Client: What surface does the binder cover? The target is the Activator of Hsp90 ATPase homologue 1/2-like C-terminal domain-containing protein from Amycolatopsis, and the binder is a nanobody.

Target: MPHVLGDAWDFLVGRDGVQIWLGPGTELPREGGVSYETANGTTGKVDRFTPREAVRLTWRPKDWEHDSTVQLTVSAAGQKTVVKFEQDRLADADERAEQRAYWTDVIEHLTAALAER

Starting nanobody: QVQLQESGGGLVQAGGSLRLSCAASGSITDLDLAGWYRQAPGKQREFVAISILDYKTYAGSVKGRFTISRDNAKNTVYLQMNSLEPEDTAVYYCNVPSFSRSYWGQGTQVTVSA

Structure prediction before any mutation:
């Protein structure tokens, strides 16, 4: 992402970015131990929130039988910002493939939205 | 089980206009996050336009010529394409990342002749 880290972070954890990657109708808790629920039924709890570095949370979409862990990380690469989503505790290879496709598309939307700001 | 269905593609002369439609059904209950992508022969799929709530953004190559919109009553996303150029020739796909799933349509061909 061709943006300074602070601007990229503020977008990603702000209302507009959170609607894209976490889900609609919610605000991202800024403290560990705080639970959230999106308008489309995704639930979870923030495990750790480190400003301008990372957020890690449990992430359970509606109708899933298990939680997963999602970690968003930002880091500087020169004048650009590298954004990484990592997901753990997926049930099987089919679910891993579906989630890879989902996060790939989410990252594309985030990148496009940030580039036009 | 088709969740997104594109339509409105076709053959048009350069300078012309087309309006693409993407009708959503089934598990897709809102279109607050939706996008259009395209893939020309021998090229990677590329971003065209996205709509995020009231926010809209466009690829530089189509800005000012293309407009994304939606009609929530019809559960449909549109792409209005004006001042078409031969370089716009591609299969156009709509995409809706909803819940934990990413839905894609089957694509509609747009061909712009010189």

Consultant: It covers a largely helical face. Its CDR2 loop lies by target Gln19, Ile20 and Ala113, its framework along the target helix bearing Asp105 and His109, and its CDR3 loop by target Asn40, Trp64 and Tyr102. Numbering is sequential along each chain, with no antibody scheme. All structures and binding effects here are computed, not measured.

Client: Is L53S, in CDR2, likely to strengthen binding?

Consultant: No, it probably weakens it. Binder Leu53 rests against target Gln19, and with serine no reliable complex emerges. Losing that contact may matter in this design, though the cause is uncertain. The baseline, our best design so far, remains the starting sequence.

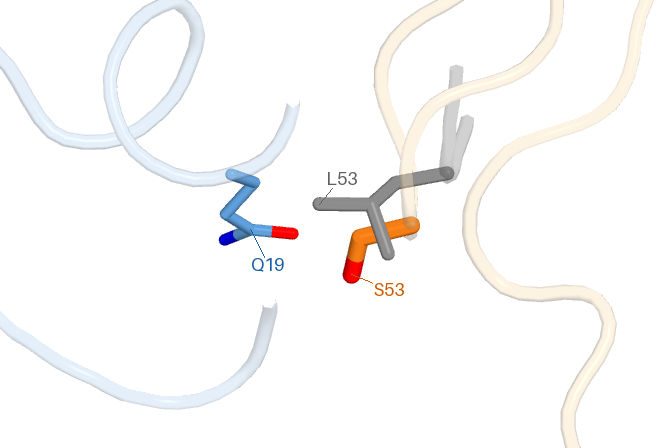
L53S near target Gln19, with the old side chain gray, the new one orange and target residues blue. These views use one predicted model apiece and draw its polar contacts as dashes; some don't hold up in repeat predictions, and the text doesn't count them.

Client: Does F99L, in CDR3, make a worse binder than the baseline?

Consultant: No, predicted binding is about the same. Leucine keeps the contact that binder Phe99 makes with target Asn40, though a backbone hydrogen bond to target Tyr102 goes. The ring seems dispensable, but the baseline stands.

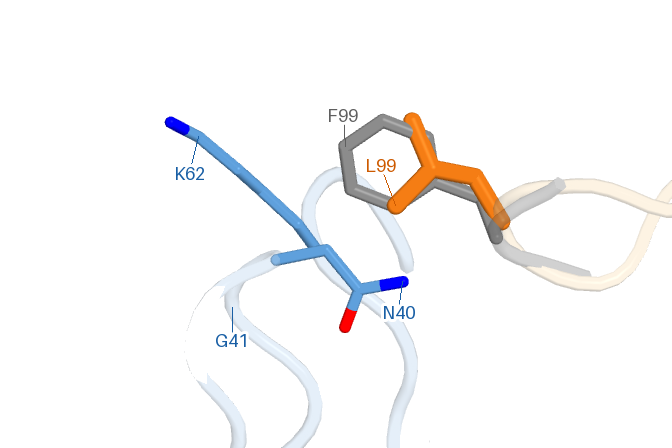
F99L with target Asn40, Gly41 and Lys62.

Client: Is Y55V, in CDR2, better, worse or a tie?

Consultant: Worse, by prediction, so it is dropped. Binder Tyr55 only grazes target Arg117, yet the valine variant has no dependable placement. So faint a contact does not explain the loss.

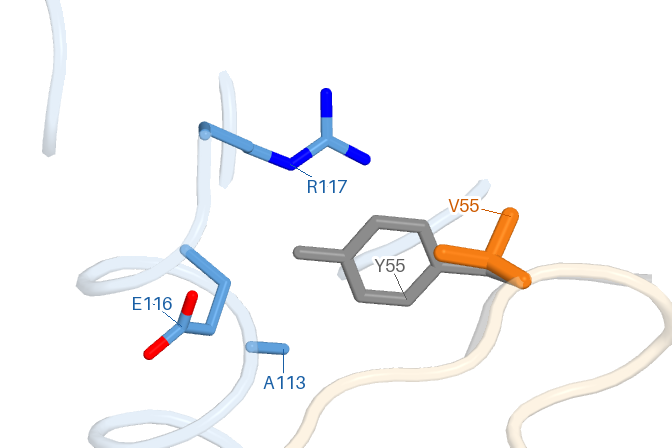
Y55V laid onto the earlier design's pose, with target Ala113, Glu116 and Arg117.

Client: Should I52M, also in CDR2, strengthen binding?

Consultant: No, it probably weakens it. Binder Ile52 nestles against target Ile20 and Ala113, a nonpolar patch, and with methionine the docking becomes uncertain. Methionine is nonpolar too, so its longer, more flexible shape may be the problem. Isoleucine stays.

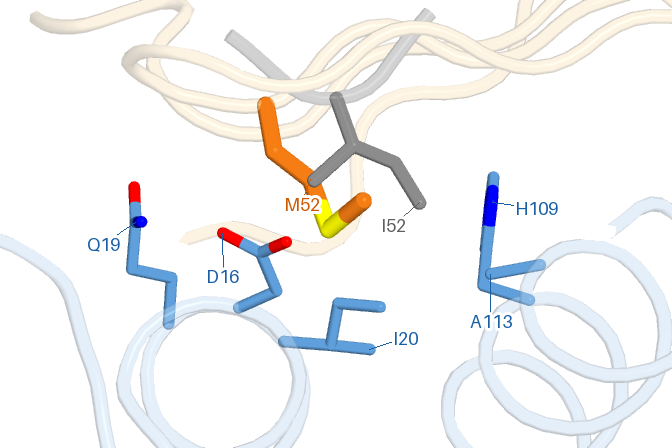
I52M with target Ile20, His109 and Ala113.

Client: Is the binder worse after S102N, in CDR3?

Consultant: Yes, it is predicted to bind worse. Binder Ser102 touches target Asp105 and hydrogen-bonds to it, while the asparagine variant gives no trustworthy complex. A short hydroxyl may meet that carboxylate at a distance the larger amide cannot match. Serine stays.

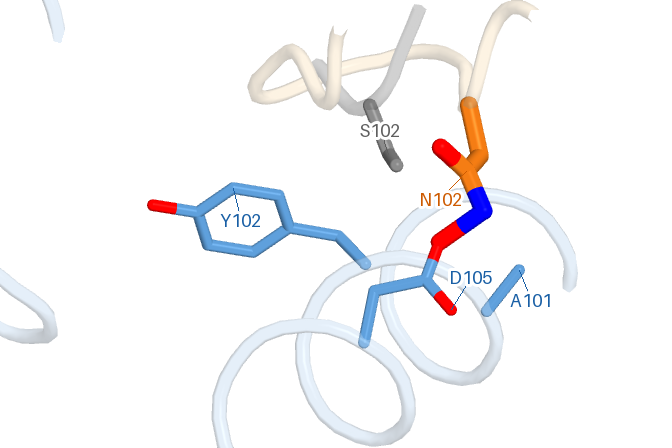
S102N with target Ala101, Tyr102 and Asp105.

Client: How would you tag its neighbour, R101D?

Consultant: Worse, as modelled, and it is not kept. Binder Arg101 merely brushes target Tyr102, and with aspartate the binding position is unresolved. A negative charge could be unwelcome near target Glu98, but that is an inference.

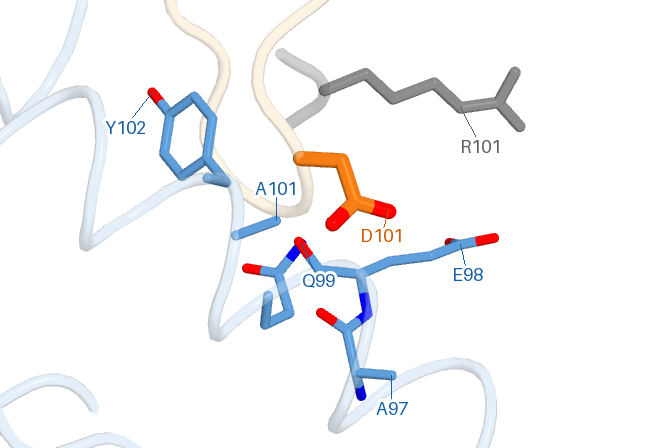
R101D laid onto the earlier design's pose, with target Glu98, Gln99 and Tyr102.

Client: Is Y58R, in CDR2, likely to help binding?

Consultant: No, it probably hurts. Binder Tyr58 has only a glancing contact with target Glu116. Arginine could in principle pair with that acid, but no convincing complex forms. The contacts leave this unexplained, and tyrosine stays.

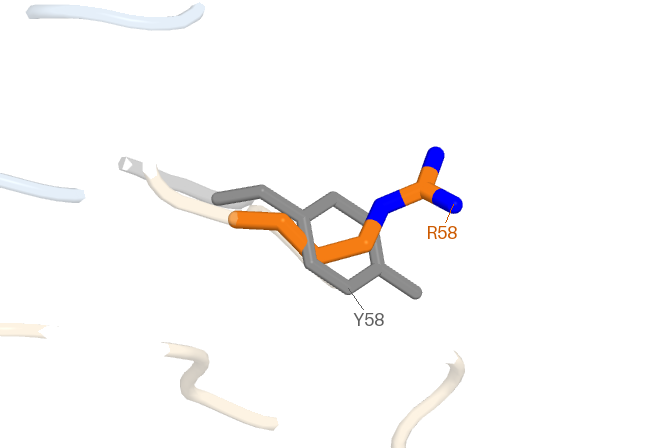
Y58R, with no target residue close enough to be drawn.

Client: Does R101Y leave the binder worse than the baseline?

Consultant: Yes, weaker binding is expected. Arginine's light touch on target Tyr102 gives way to an uncertain complex. Both replacements at binder position 101 remove a positive charge, which suggests the charge is useful here. Arginine stays.

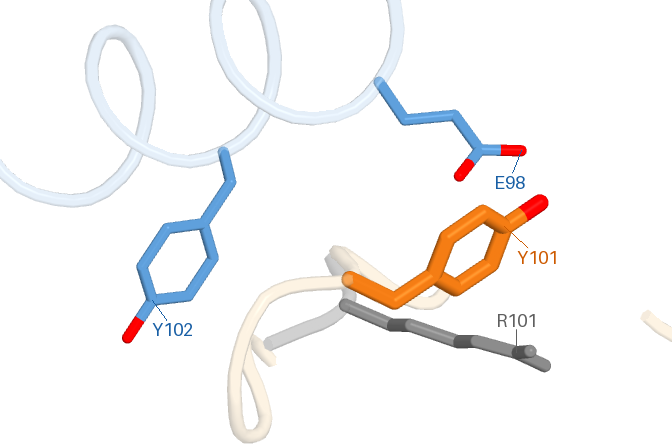
R101Y with target Glu98 and Tyr102.

Client: Better, worse or a tie for I52V?

Consultant: Better, in the prediction. Valine keeps isoleucine's contacts with target Ile20 and Ala113 and adds target His109. Binder Thr57 gains a hydrogen bond to the backbone of target Ala112, although those from binder Phe99 to target Tyr102 and binder Ser100 to target Trp64 disappear.

Given the methionine result, a compact side chain plausibly seats better against these helices. I52V joins the baseline.

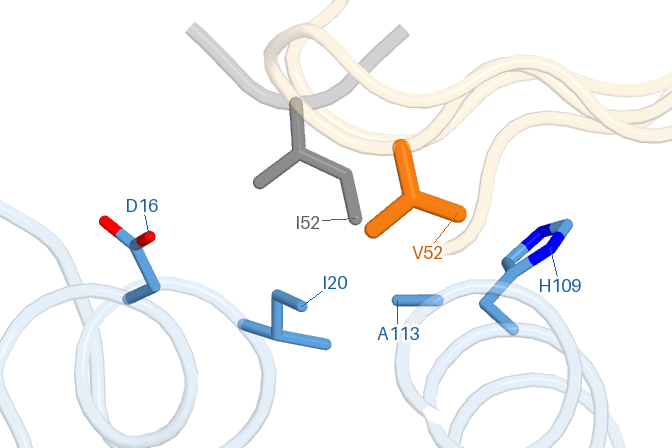
I52V with target Ile20, His109 and Ala113.

Client: Is F99W likely to strengthen binding from there?

Consultant: No, it is probably neutral. Binder Phe99 lies against target Asn40, whereas tryptophan leans on target Lys62. The larger ring appears to trade one contact for another, and it is not adopted.

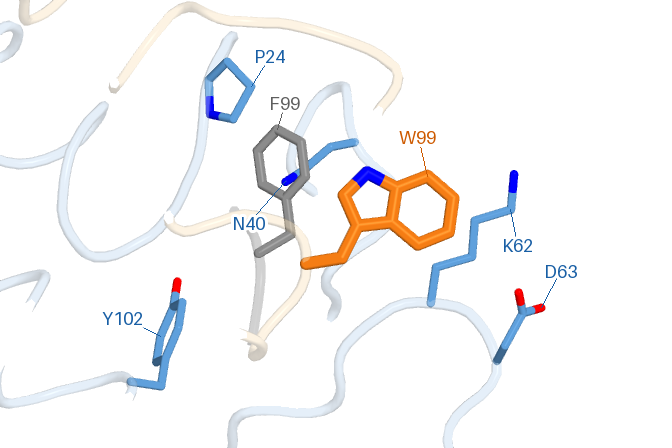
F99W with target Asn40, Lys62 and Tyr102.

Client: Is the binder worse with F99G?

Consultant: No, it is predicted to bind far better. Glycine gives up the side-chain contact with target Asn40 but restores the backbone hydrogen bond to target Tyr102. Binder Ser100 regains its hydrogen bond to target Trp64, and binder Leu53 and Tyr55 gain contacts with target Gln19 and Asp16, respectively.

Glycine allows backbone angles that other residues resist, which may let this version of CDR3 settle and improve the fit elsewhere. The baseline now carries I52V and F99G.

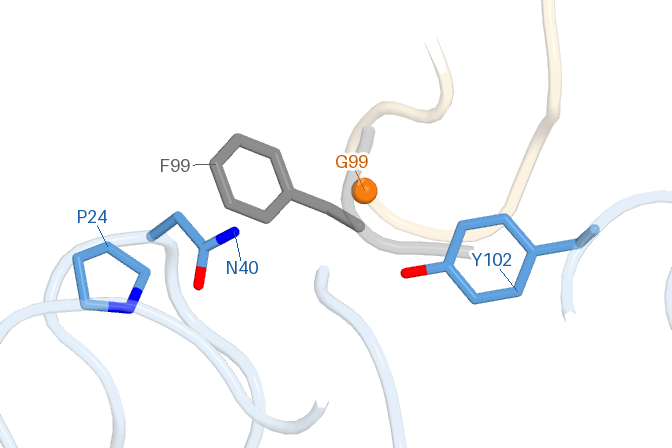
F99G with target Pro24, Asn40 and Tyr102.

Client: Which tag does P97I, in CDR3, get?

Consultant: Better, as computed. Binder Pro97 touches target Tyr102, Asp105 and His109, while isoleucine keeps only Tyr102, and the nanobody shifts. Binder Asp32 now meets and hydrogen-bonds to target Asn40, and binder Tyr37 hydrogen-bonds to target His109. Meanwhile binder Ile50 loses target His109 and Ala112, and binder Val52 loses target Ile20.

Isoleucine offers a nonpolar surface to the tyrosine ring without proline's backbone constraint, so the benefit may come from the new seating. P97I is carried forward.

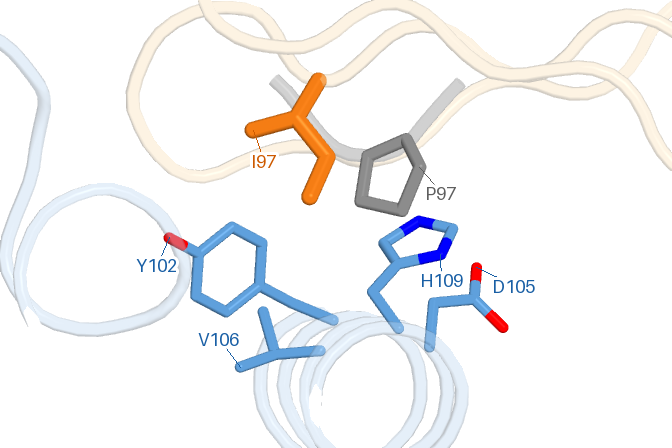
P97I with target Tyr102, Asp105 and His109.

Client: Would D32L, in CDR1, strengthen binding?

Consultant: No, it probably weakens it. Binder Asp32 hydrogen-bonds to target Asn40, which leucine's side chain cannot do, and leucine lies against target Gly23 and Pro24 instead. Binder Arg101 gains contact with target Glu98, but binder Ile50 and Val52 lose target Ile20 and Pro24, respectively. The target's amide seems to prefer a polar partner, and aspartate stays.

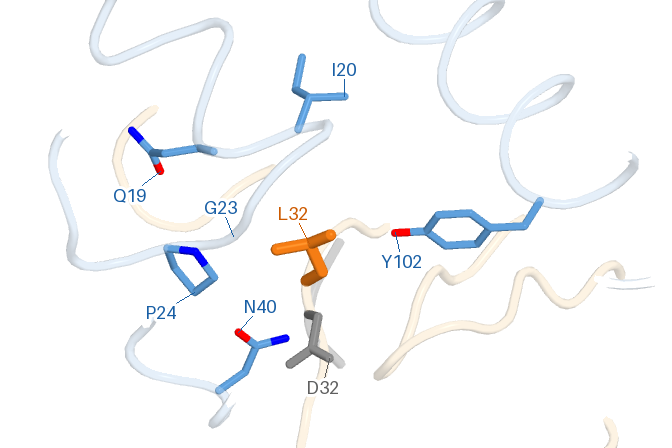
D32L with target Gly23, Pro24 and Asn40.

Client: Does L53G make the binder worse?

Consultant: No, modelled binding is about the same. Binder Leu53 now rests on target Pro24, while glycine only skims Pro24 and Gln19, and binder Val52 loses Pro24 too. Binder Asp54, however, gains a salt bridge to target Arg15 and a hydrogen bond to target Gln19.

Those may compensate. The serine loss comes from a different baseline, so it does not establish that this position needs bulk. Leucine is retained.

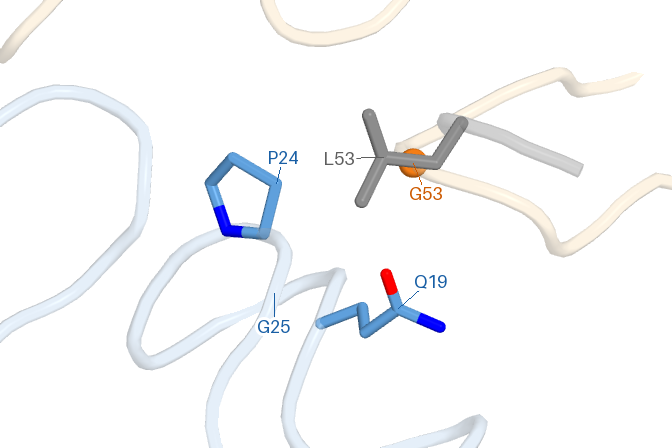
L53G with target Gln19, Pro24 and Gly25.

Client: Is S100G, in CDR3, better, worse or a tie?

Consultant: A predicted tie. Binder Ser100 fits against target Trp59, Pro61 and Trp64, hydrogen-bonds to Trp64, and makes a backbone hydrogen bond to target Gln99. Glycine keeps only that last bond. But the backbone of binder Gly99 takes over bonding to Trp64, and binder Arg101 meets target Glu98, which may offset the loss. The baseline keeps serine.

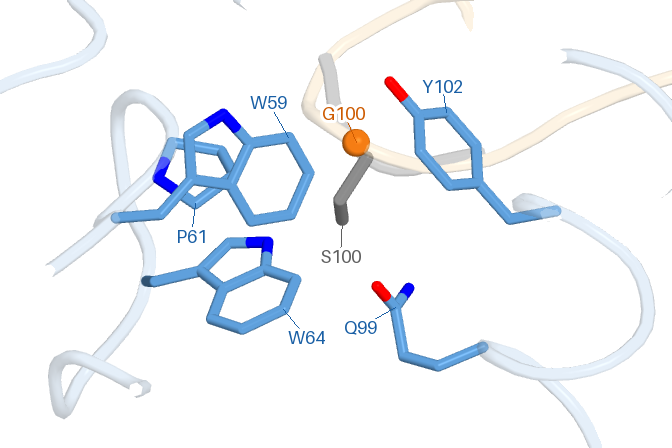
S100G with target Trp59, Pro61, Trp64 and Gln99.

Client: Is Y55K likely to strengthen binding?

Consultant: No, it probably weakens it greatly. Binder Tyr55 now covers target Asp16 and Ile20. Lysine forms a salt bridge with Asp16 but leaves Ile20. Binder Asp32 loses its hold on target Asn40, and binder Ile50 trades target Ile20 for His109, while binder Val52 and Thr57 pick up target Ile20 and Glu116, respectively.

A charge pair, costly to strip of water, seems a poor substitute for a broad ring. Tyrosine stays.

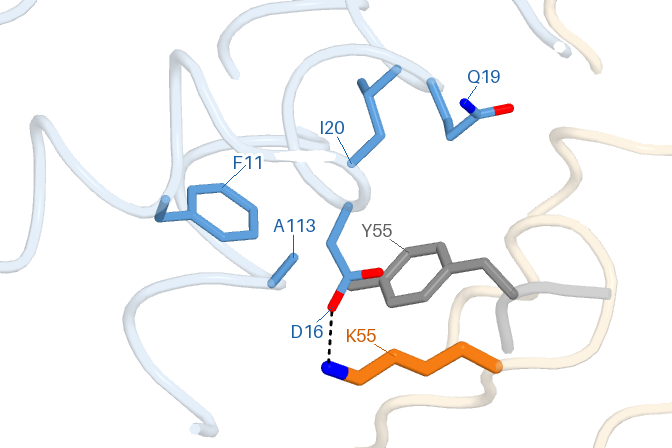
Y55K with target Asp16, Gln19 and Ile20.

Client: Is the binder worse after G99I?

Consultant: No, it is expected to bind about the same. In this baseline, binder Gly99 hardly reaches target Asn40 and Tyr102. Isoleucine contacts target Lys62, while binder Ser102 loses contact with target Tyr102. Glycine's earlier advantage therefore seems to depend on context, perhaps on the seating before P97I. Glycine remains.

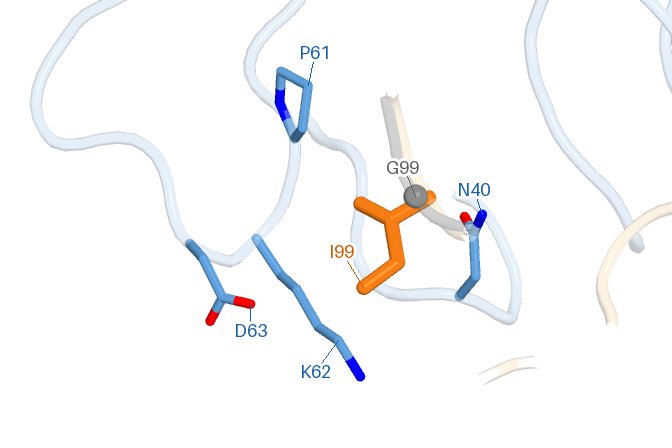
G99I with target Asn40, Pro61 and Lys62.

Client: How would you tag Y55W?

Consultant: A tie, by prediction. Like tyrosine, tryptophan covers target Asp16 and Ile20, and it adds a hydrogen bond to Asp16. Binder Ile50 swaps target Ile20 for His109. Beside the valine and lysine losses, this suggests a preference for a large aromatic ring. The baseline is unchanged.

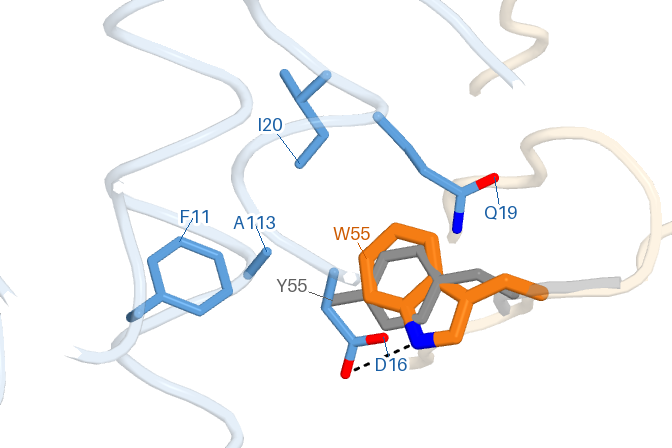
Y55W with target Phe11, Asp16 and Ile20.

Client: Which design is best overall?

Consultant: The one carrying I52V, F99G and P97I. It is predicted to bind far better than the start, with a confidently modelled interface.

Final nanobody: QVQLQESGGGLVQAGGSLRLSCAASGSITDLDLAGWYRQAPGKQREFVAISVLDYKTYAGSVKGRFTISRDNAKNTVYLQMNSLEPEDTAVYYCNVISGSRSYWGQGTQVTVSA

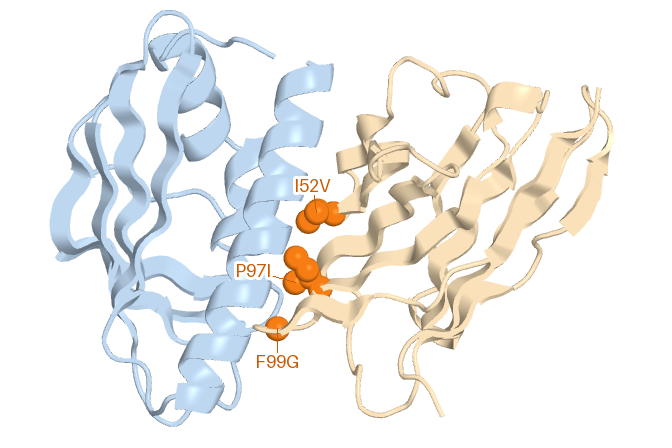
The final complex, with the target pale blue, the binder pale orange and side chains that differ from the start as orange spheres.

Client: What does this target want from a binder?

Consultant: The predictions favor nonpolar cover around target Ile20 and Pro24, with compact valine at binder position 52 and an aromatic ring at 55. In CDR3 they favor isoleucine at 97 against target Tyr102, and glycine at 99, though isoleucine does as well there once Ile97 is present.

They also favor matched polar partners: binder Asp32 for target Asn40, binder Arg101 for a salt bridge with target Glu98, and binder Ser102 for target Asp105. Binder Tyr37 and Asn95 hydrogen-bond to target His109, and binder Trp104 to target Asp105, while binder Asp30 and Arg45 pair with target Lys62 and Glu108. No variant tests those five binder positions. Binder positions 53 and 100 each tolerate glycine in the final design.

The predictions argue against methionine at binder position 52, valine or lysine at 55, leucine at 32, asparagine at 102, and aspartate or tyrosine at 101. Serine at 53 and arginine at 58 also fare poorly in the starting design, for less clear reasons.